# Mutations in an antibody Fv against a bacterial reactive intermediate/imine deaminase

Target deaminase: MKFLRTSSTFPFSAAVIHSGRTMEAVLTGIPPGGNAPVAGGADAEMREIFRQYDELLKQAGVDRTAVVSVRLYLQEVVRDIAKVNQVYREYFDNHPPNRRAYGVDLQTGMLVEAAIVAELP

Starting Fv: VH: QVQLVQSGAEVKKPGASVKVSCKASGYSESLFQISWVRQAPGQGIEWMGWINPDLGNTNYAQKVQGRVTMTTDRSTSTAYMDLRSLRSDDTAVYYCARFLYELDWDGTPIEETDVWGQGTTVTVSS VL: DVVMTQSPLSLPVTLGQPASISCRSSQSFLQNDGSTSLNWFQQRPGQSPRRLIYKVSNRDSGVPDRFSGSGSGTDFTLKISRVEAEDVGFYYCMQKVQGRSTFGGGTKVEIK

Backbone model:
């Protein structure tokens, strides 16, 4: 089991690689070392999440085609789903993983969070 | 049909703590985000906070910040609310609730439900 | 935090007649457009709350069509077109803003 981007301040890691060859990641639009989500709305937060996720994929030795599932959590899902989908479509292009999207309450100031699972060779 | 079943009534002294459980059962046993509220005798409803077990985060009402911890156990589909340093004004019925709102890719609602536990009476008396 | 004020606090109605409950938030959407999540809950005597209306005007599943919600900005209304005996109880508005929820003080609906 390998833990990626372990917080020195909080009791969590950004991703975990399991002995069963999967990587489970939970990401926000807060840049590493930051204290607030990036400005610009839900699409900007989604872009930051994917920027961070690319770094995790690189450390794991895989690319986006390894992603098997994405669960999206939006503070304002009806308002923001179209903007988020535009970024999402750009990211996955022709390799869409299984996806579910939810409207939920998020921590103050956040518009998007994502739980992403990738399969490793 | 999803049900939320809460633990039984508790009687506590000031300064103690209480841990209320909320177990999801039925067709869908995924907890998703669980909210906690309370209702003092003869009073309205007061929001206490929520926990999202999938994201591993919480948000607590300021009035209970520092005294409350919300956790989950995914293996038993159970959420917990632990309130410490109890006072007499913490006497209330405590409810858990799950509010699920899921959309498909096109933004069409797949599921919109609210489910409430039956309530847990906590009495704090000196 | 947002403060939600309901009126009236007590609403005696005659069976079959309409009822109207108001909810006002302390924050104006003309100044802050971060909240669209205004909900209405019913709590019958001795029971857990039940959501009736979400996002201002959408009825939850299984809620009779005699219940309707409306409003914008800081002023919201729940209407019951024809009160039935089973509608006795307390009604609460609730607004969510950026992950925080605030309930109104409640309105007791009772039959005259």
């Amino acid at each position: 089991m390998k833990f990626l981007r372990t917080s020195s301040t909080f009791p969590f890691s950004a991703a975990v690689i399991h002995s069963g060859r999967t990587m489970e990641a939970v990401l926000t639009g807060i840049p590493p070392g930051g204290n607030a989500p990036v400005a610009g709305g839900a699409d900007a937060e989604m872009r930051e999440i994917f920027r961070q996720y690319d770094e995790l994929l690189k450390q794991a030795g895989v690319d986006r085609t390894a992603v098997v599932s994405v669960r999206l959590y939006l503070q304002e899902v009806v308002r923001d789903i179209a903007k988020v989908n535009q970024v999402y479509r750009e990211y996955f292009d022709n390799h869409p993983p299984n996806r579910r999207a939810y409207g939920v309450d998020l921590q103050t100031g956040m518009l998007v969070e994502a739980a992403i699972v990738a399969e490793l060779p | 049909q999803v049900q939320l079943v809460q633990s039984g009534a508790e009687v506590k002294k000031p300064g103690a703590s209480v841990k209320v459980s909320c177990k999801a059962s039925g067709y869908s046993e995924s907890l998703f985000q669980i909210s906690w509220v309370r209702q003092a005798p003869g009073q309205g409803i007061e929001w206490m906070g929520w926990i999202n077990p999938d994201l591993g985060n919480t948000n607590y009402a300021q009035k209970v910040q520092g005294r409350v911890t919300m956790t989950t156990d995914r293996s038993t589909s159970t959420a917990y609310m632990d309130l410490r340093s109890l006072r007499s004004d913490d006497t209330a019925v405590y409810y858990c609730a799950r509010f699920l709102y899921e959309l498909d890719w096109d933004g069409t609602p797949i599921e919109e439900t609210d489910v409430w536990g039956q309530g847990t009476t906590v009495t704090v008396s000196s | 935090d947002v403060v939600m004020t309901q009126s009236p606090l007590s609403l005696p109605v005659t069976l079959g007649q309409p009822a109207s409950i108001s909810c006002r938030s302390s924050q104006s959407f003309l100044q802050n457009d971060g909240s669209t999540s205004l909900n209405w809950f019913q709590q019958r005597p001795g029971q857990s709350p039940r959501r009736l209306i979400y996002k201002v005007s959408n009825r939850d599943s299984g809620v009779p069509d005699r219940f309707s919600g409306s409003g914008s900005g800081t002023d919201f209304t729940l209407k019951i077109s024809r009160v039935e005996a089973e509608d006795v109880g307390f009604y609460y508005c609730m607004q969510k803003v950026q992950g925080r929820s605030t309930f109104g003080g409640g309105t007791k609906v009772e039959i005259k």

The site spans target strands carrying Arg71, Tyr73, Arg99 to Gly103 and Glu113, a helical surface from Val77 to Arg89, and a loop around Asp105. Heavy-chain CDR3 pairs with the backbone of target Ala101 and Gly103, heavy-chain CDR2 covers target Tyr73, and light-chain CDR3 reaches target Asp105.

Numbering is sequential along each chain. All structures and binding outcomes here are computed, not measured. Each mutant is built on and compared with the reference, the best design so far.

## Asn57→Arg and Asp33→Leu

The mutant with heavy-chain Asn57→Arg and light-chain Asp33→Leu is predicted to outperform the starting reference. Arg57 gives up packing on target Gln107 but replaces a hydrogen bond to target Glu113 with a salt bridge. Light-chain residue 33 only grazes target Arg79 in either form, so the new charge pair is the likelier cause. Both mutations carry forward.

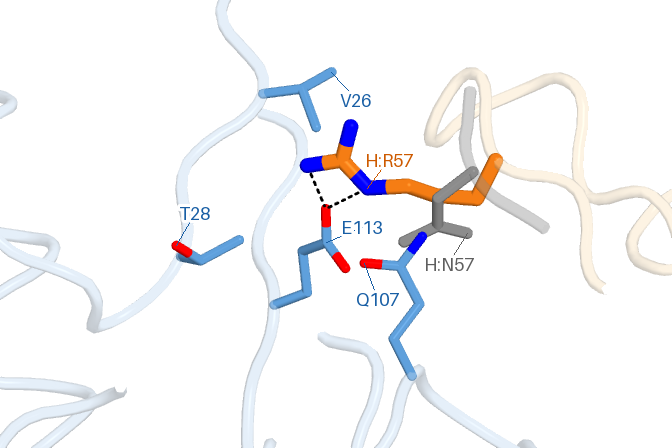
Heavy-chain Asn57→Arg, with the old side chain gray, the new one orange, and target residues including Gln107 and Glu113 blue. These views use one predicted model apiece and draw its polar contacts as dashes; the text goes by what most predictions agree on, which may be fewer bonds.

## Leu103→Val, Leu33→Ser and Gln98→Asn

Adding heavy-chain Leu103→Val with light-chain Leu33→Ser and Gln98→Asn is expected to tighten binding. Val103 keeps its backbone hydrogen bond to target Ala101 and its packing on target Val77, trading target Val78 and Ile81 for packing on Ala101. Ser33 remains peripheral, and Asn98 loses a backbone hydrogen bond to target Thr108. Valine's preference for strands may help, though it is not isolated. All three are kept.

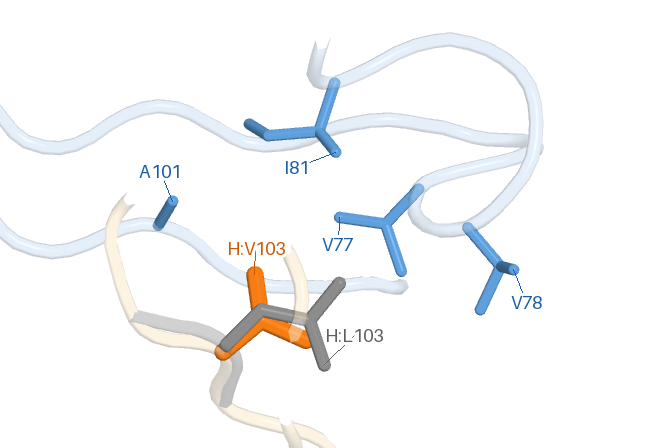
Heavy-chain Leu103→Val beside target Val77, Val78, Ile81 and Ala101.

## Asn59→Asp, Tyr101→Ile, Ser33→Gln and Lys55→Glu

The modelled effect of heavy-chain Asn59→Asp and Tyr101→Ile with light-chain Ser33→Gln and Lys55→Glu is neutral. Ile101 retains the backbone bond to target Gly103 but loses the ring's packing on target Val77, Val78 and Gly103. Light-chain Glu55 meets target Val78 while approaching the like charge of target Glu76. Gains and losses here and elsewhere may cancel, and the reference stands.

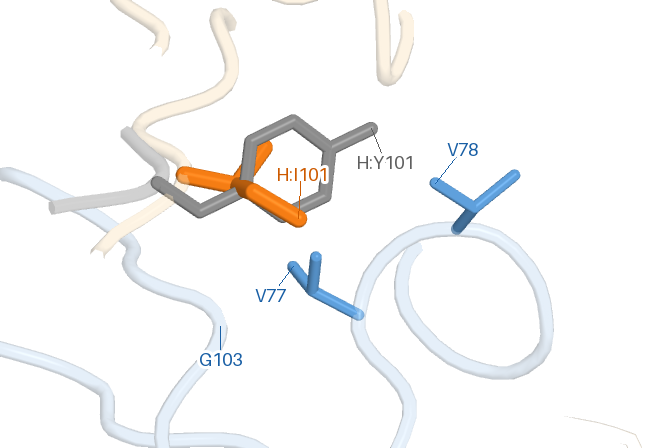
Heavy-chain Tyr101→Ile beside target Val77, Val78 and Gly103.

## Asp54→Glu, Tyr101→Phe and Lys96→Arg

Swapped into the reference, heavy-chain Asp54→Glu and Tyr101→Phe with light-chain Lys96→Arg leave predicted binding about the same. Phe101 reproduces the tyrosine's contacts, suggesting that the hydroxyl is dispensable, and Arg96 preserves the salt bridge to target Asp105. Glu54 loses the bridge to target Arg71 without evident net cost. The mutant is not retained.

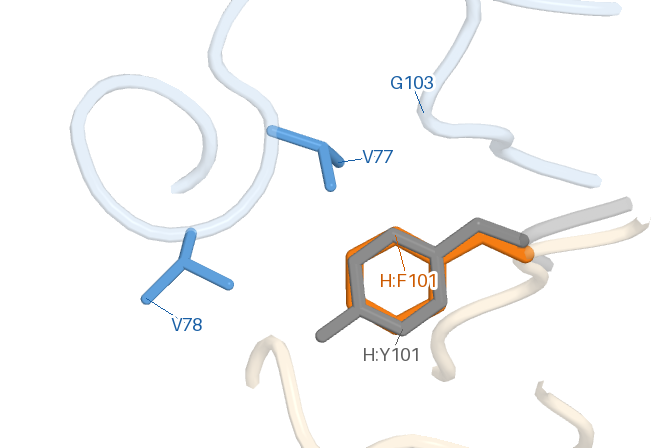
Heavy-chain Tyr101→Phe beside target Val77, Val78 and Gly103.

## Phe32→Ile, Leu55→Glu, Arg57→Asn and Ser35→Arg

The mutant with heavy-chain Phe32→Ile, Leu55→Glu and Arg57→Asn plus light-chain Ser35→Arg is predicted to perform far worse than the reference and is dropped. It cannot be placed reliably on the target, so its contacts are unknown. In the reference, Leu55 lies against target Val26, Tyr73 and Glu113, and Arg57 pairs with that glutamate. Introducing an acid there while removing the positive partner could cause repulsion.

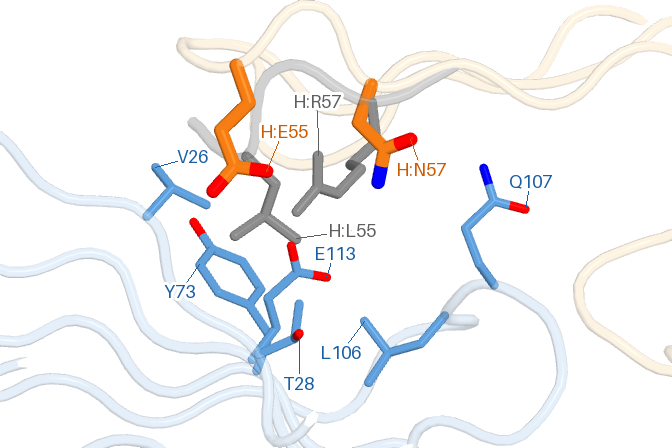
Heavy-chain Leu55→Glu and Arg57→Asn, overlaid on the reference pose near target Val26, Tyr73 and Glu113.

## Phe32→Ile, Asp54→Asn, Asn59→Asp and Glu102→Asp

Adding heavy-chain Phe32→Ile, Asp54→Asn, Asn59→Asp and Glu102→Asp is expected to weaken binding greatly. Asn54 loses the salt bridge to target Arg71, but that loss was tolerated with Glu54. Ile32 still touches target Tyr102, and Asp102 still pairs with target Arg100. The contacts do not explain so large a drop, and none of the mutations is kept.

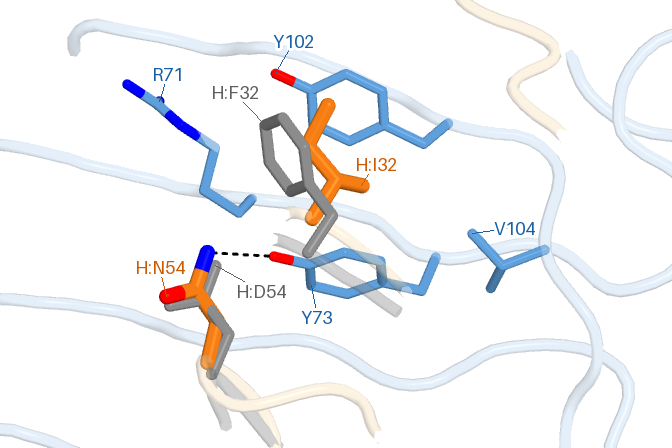
Heavy-chain Asp54→Asn and Phe32→Ile near target Arg71, Tyr73, Tyr102 and Val104.

## Leu55→Ile, Tyr101→Phe and Gly107→Leu

The computed effect of heavy-chain Leu55→Ile, Tyr101→Phe and Gly107→Leu is a large reduction in binding. Contacts change little: Ile55 keeps its partners, Phe101 loses only packing on target Gly103, and Leu107 gains packing on target Ile81. Since Phe101 was tolerated earlier, the cost may lie in altered branching at 55 or lost glycine flexibility in CDR3. The reference stands.

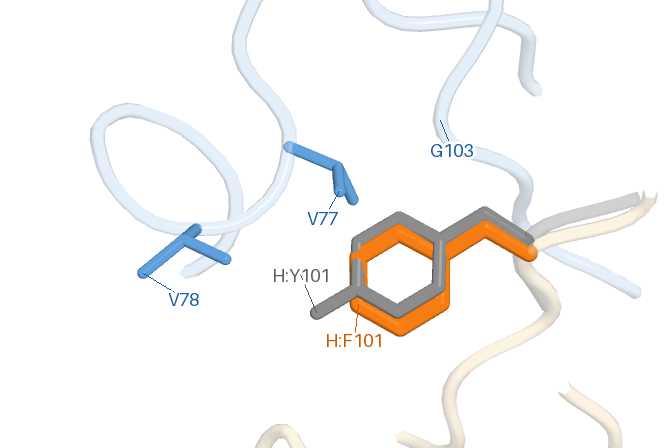
Heavy-chain Tyr101→Phe with target Val77, Val78 and Gly103.

## Tyr101→Val and Val103→Trp

Swapped into the reference, heavy-chain Tyr101→Val and Val103→Trp severely impair predicted binding. Both backbone bonds survive, but Val101 loses the ring's packing, while Trp103 spreads over target Val77, Val78 and Tyr102. The neutral Ile101 mutant lost the same packing, which points tentatively to tryptophan's bulk. Neither mutation is kept.

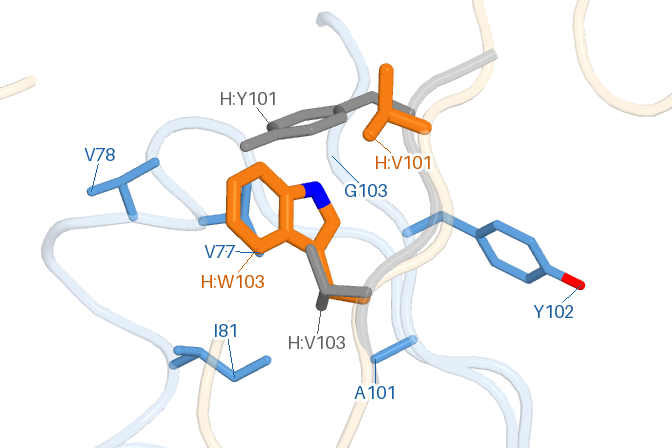
Heavy-chain Val103→Trp and Tyr101→Val near target Val77, Val78 and Ala101 to Gly103.

## Asp54→Glu, Phe99→Lys, Tyr101→Phe and Lys96→Arg

The mutant with heavy-chain Asp54→Glu, Phe99→Lys and Tyr101→Phe plus light-chain Lys96→Arg is predicted to outperform the reference. Glu54 retains only packing on target Tyr73, Phe101 preserves the ring contacts, and Arg96 adds a hydrogen bond to the backbone of target Gln75.

Only Phe99→Lys separates this mutant from the earlier neutral triple, so it accounts for the gain in this background. Neither side chain at 99 contacts the target consistently, suggesting an indirect effect through loop shape or electrostatics. All four mutations carry forward.

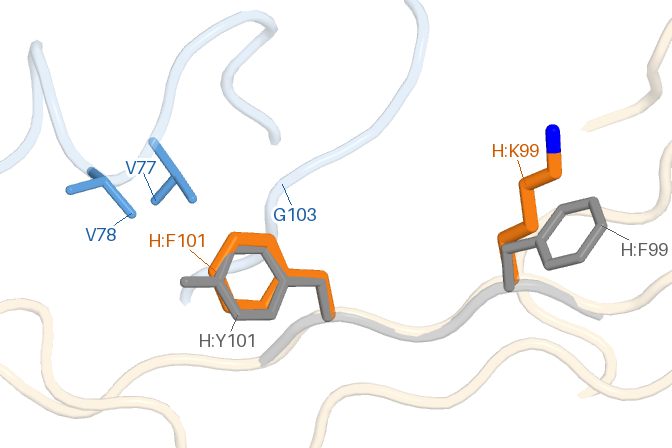
Heavy-chain Tyr101→Phe and Phe99→Lys with target Val77, Val78 and Gly103.

## Trp105→Gln and Ser33→Tyr

Adding heavy-chain Trp105→Gln and light-chain Ser33→Tyr is expected to weaken binding. Gln105 keeps a backbone hydrogen bond to target Asn85 but forfeits the indole's broad contact with target Asn85, Tyr88, Arg89 and Arg99. That loss probably outweighs a new bond from the Tyr33 backbone to target Arg79. Both mutations are dropped.

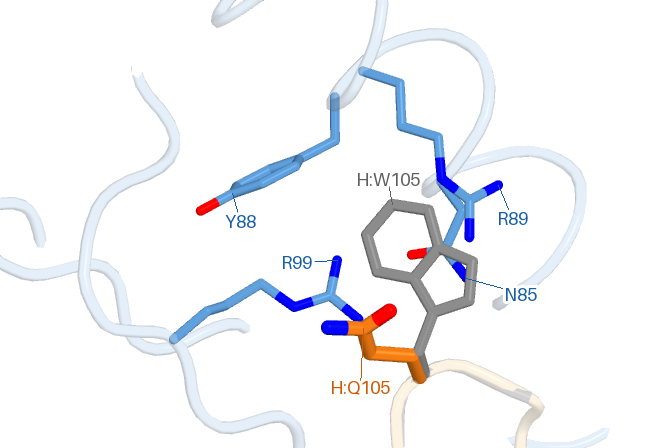
Heavy-chain Trp105→Gln beside target Asn85, Tyr88, Arg89 and Arg99.

## Glu29→Ile, Asn52→Leu and Asn98→His

The modelled effect of heavy-chain Glu29→Ile and Asn52→Leu with light-chain Asn98→His is neutral. Ile29 stays out of the interface, and His98 matches asparagine's contacts with target Thr108. Leu52 gains packing on target Val104 and heavy-chain Lys99 pairs with target Asp105, without net benefit. The reference is unchanged.

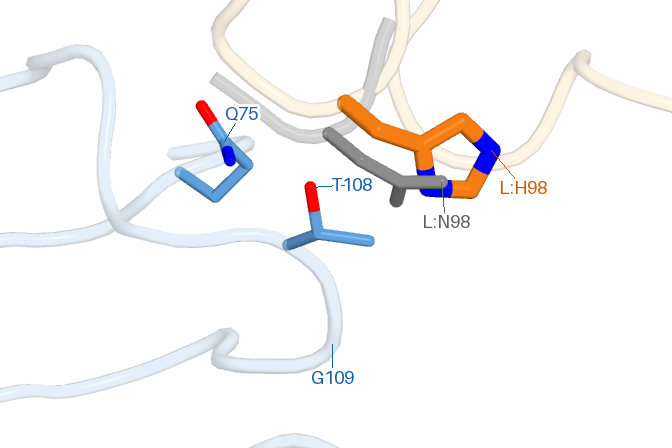
Light-chain Asn98→His beside target Gln75, Thr108 and Gly109.

## Phe32→Leu and Ser33→Lys

Swapped into the reference, heavy-chain Phe32→Leu and light-chain Ser33→Lys do not appreciably alter predicted binding. Leu32 holds target Tyr102 but releases target Tyr73 and Val104, suggesting that those two contacts are secondary. Lys33, like serine, only brushes target Arg79. Neither is retained.

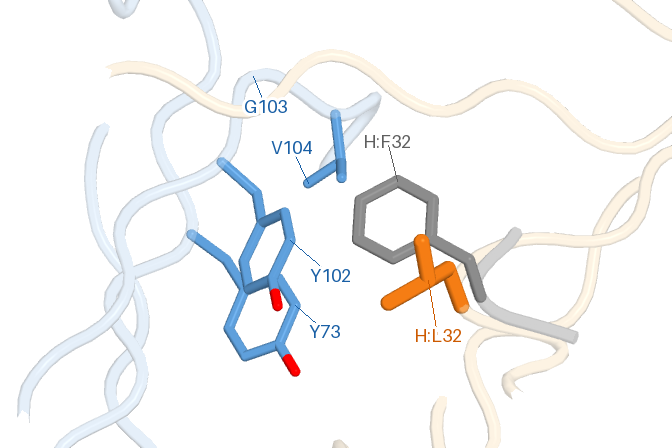
Heavy-chain Phe32→Leu beside target Tyr73, Tyr102 and Val104.

## Ser28→Gly, Glu29→His, Glu102→Ser and Gly99→Ala

The mutant with heavy-chain Ser28→Gly, Glu29→His and Glu102→Ser plus light-chain Gly99→Ala is predicted to perform far worse than the reference and is dropped. Heavy-chain residues 28 and 29 make no lasting contact, and Ala99 gains packing on target Gln107. Ser102 still touches target Tyr102 but cannot form the salt bridge to target Arg100, the most plausible source of the loss.

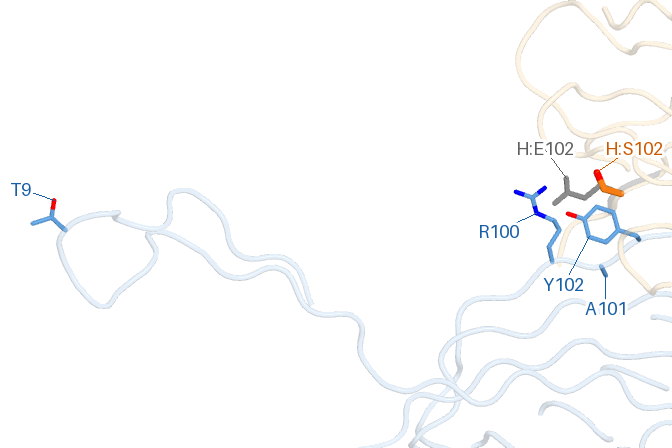
Heavy-chain Glu102→Ser beside target Arg100 and Tyr102.

## Leu100→Ile, Phe101→Tyr, Glu102→Gly and Gly107→Val

Adding heavy-chain Leu100→Ile, Phe101→Tyr, Glu102→Gly and Gly107→Val is expected to weaken binding greatly. Gly102 loses both the bridge to target Arg100 and packing on target Tyr102, and Tyr101 packs less extensively. Heavy-chain Glu111 takes over the arginine and Val107 reaches target Val78 and Ile81, apparently without compensating. Losing Glu102 and losing Gly107 may both contribute. The reference stands.

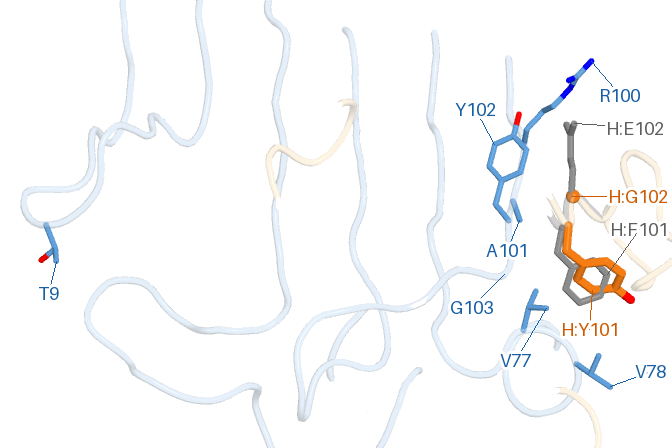
Heavy-chain Phe101→Tyr and Glu102→Gly near target Val77, Val78 and Arg100 to Gly103.

## Glu102→Lys and Gly99→Tyr

The computed effect of heavy-chain Glu102→Lys and light-chain Gly99→Tyr is a reduction in binding. Lys102 replaces the salt bridge with a like charge beside target Arg100. Tyr99 adds packing on target Gln75 and Gln107 to Met110 and bonds to the Met110 backbone, although light-chain Asn98 loses target Thr108. The tyrosine may soften the charge penalty, but it is not tested alone. Neither is kept.

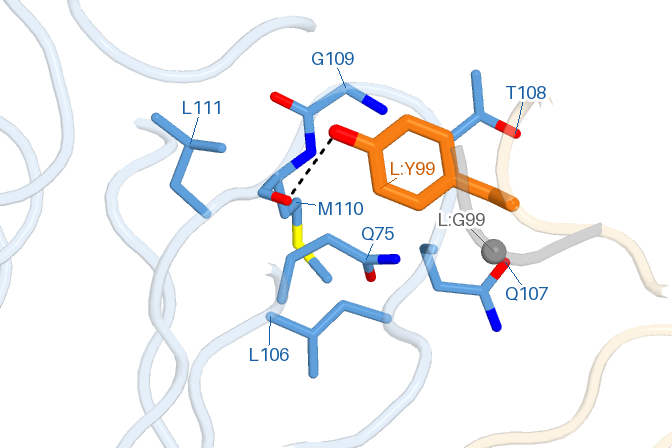
Light-chain Gly99→Tyr beside target Gln75 and Leu106 to Leu111.

## Thr58→Ser, Arg96→Leu and Arg100→Met

Swapped into the reference, heavy-chain Thr58→Ser with light-chain Arg96→Leu and Arg100→Met impairs predicted binding. Ser58 keeps its backbone bond to target Gln107, and Met100 loses only a glancing contact with target Thr108. Leu96 still touches target Asp105 but loses the salt bridge to it and the hydrogen bond to target Gln75, probably the main cost. The mutant is dropped.

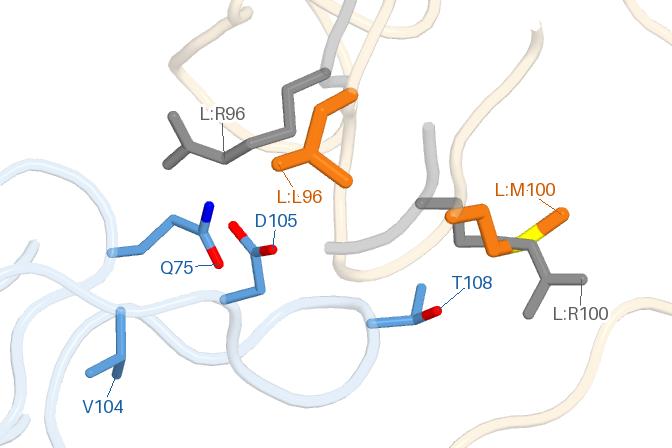
Light-chain Arg96→Leu and Arg100→Met near target Gln75, Asp105 and Thr108.

## The final design and what the target favors

Best design overall: VH: QVQLVQSGAEVKKPGASVKVSCKASGYSESLFQISWVRQAPGQGIEWMGWINPELGRTNYAQKVQGRVTMTTDRSTSTAYMDLRSLRSDDTAVYYCARKLFEVDWDGTPIEETDVWGQGTTVTVSS VL: DVVMTQSPLSLPVTLGQPASISCRSSQSFLQNSGSTSLNWFQQRPGQSPRRLIYKVSNRDSGVPDRFSGSGSGTDFTLKISRVEAEDVGFYYCMQRVNGRSTFGGGTKVEIK

It carries heavy-chain Asp54→Glu, Asn57→Arg, Phe99→Lys, Tyr101→Phe and Leu103→Val, with light-chain Asp33→Ser, Lys96→Arg and Gln98→Asn. It is predicted to bind far better than the starting Fv, with a confidently modelled interface.

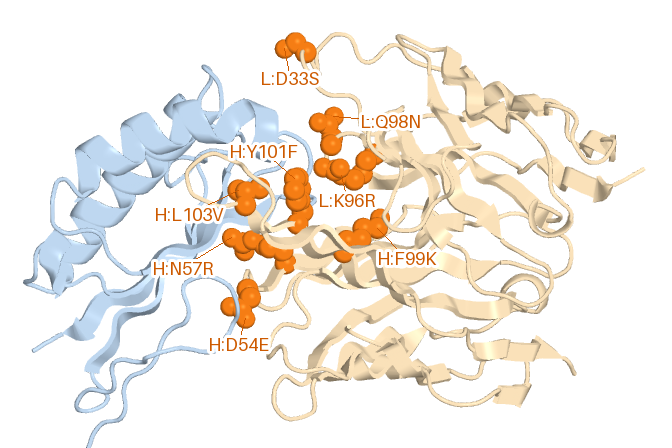
The final complex, with the target pale blue, the Fv pale orange and side chains that differ from the start as orange spheres.

The predictions favor a heavy-chain CDR3 paired with the backbone of target Ala101 and Gly103. An aromatic ring at 101 and a compact valine at 103 cover the hydrophobic patch around target Val77, while Trp105 lies against the target helix. Lysine is favored over phenylalanine at heavy-chain 99, despite lacking a consistent contact.

Around this core, they favor complementary charges: heavy-chain Glu102 for target Arg100, heavy-chain Arg57 for target Glu113, and arginine or lysine at light-chain 96 for target Asp105. Heavy-chain Leu55 and phenylalanine or leucine at heavy-chain 32 supply packing on the target's tyrosines, while light-chain 33 tolerates varied side chains.

The predictions disfavor breaking those charge pairs and, in the heavy chain, isoleucine at 32, tryptophan at 103, or replacing Leu55, Trp105 or Gly107. These cautions are inferred from mutants carrying several mutations at once.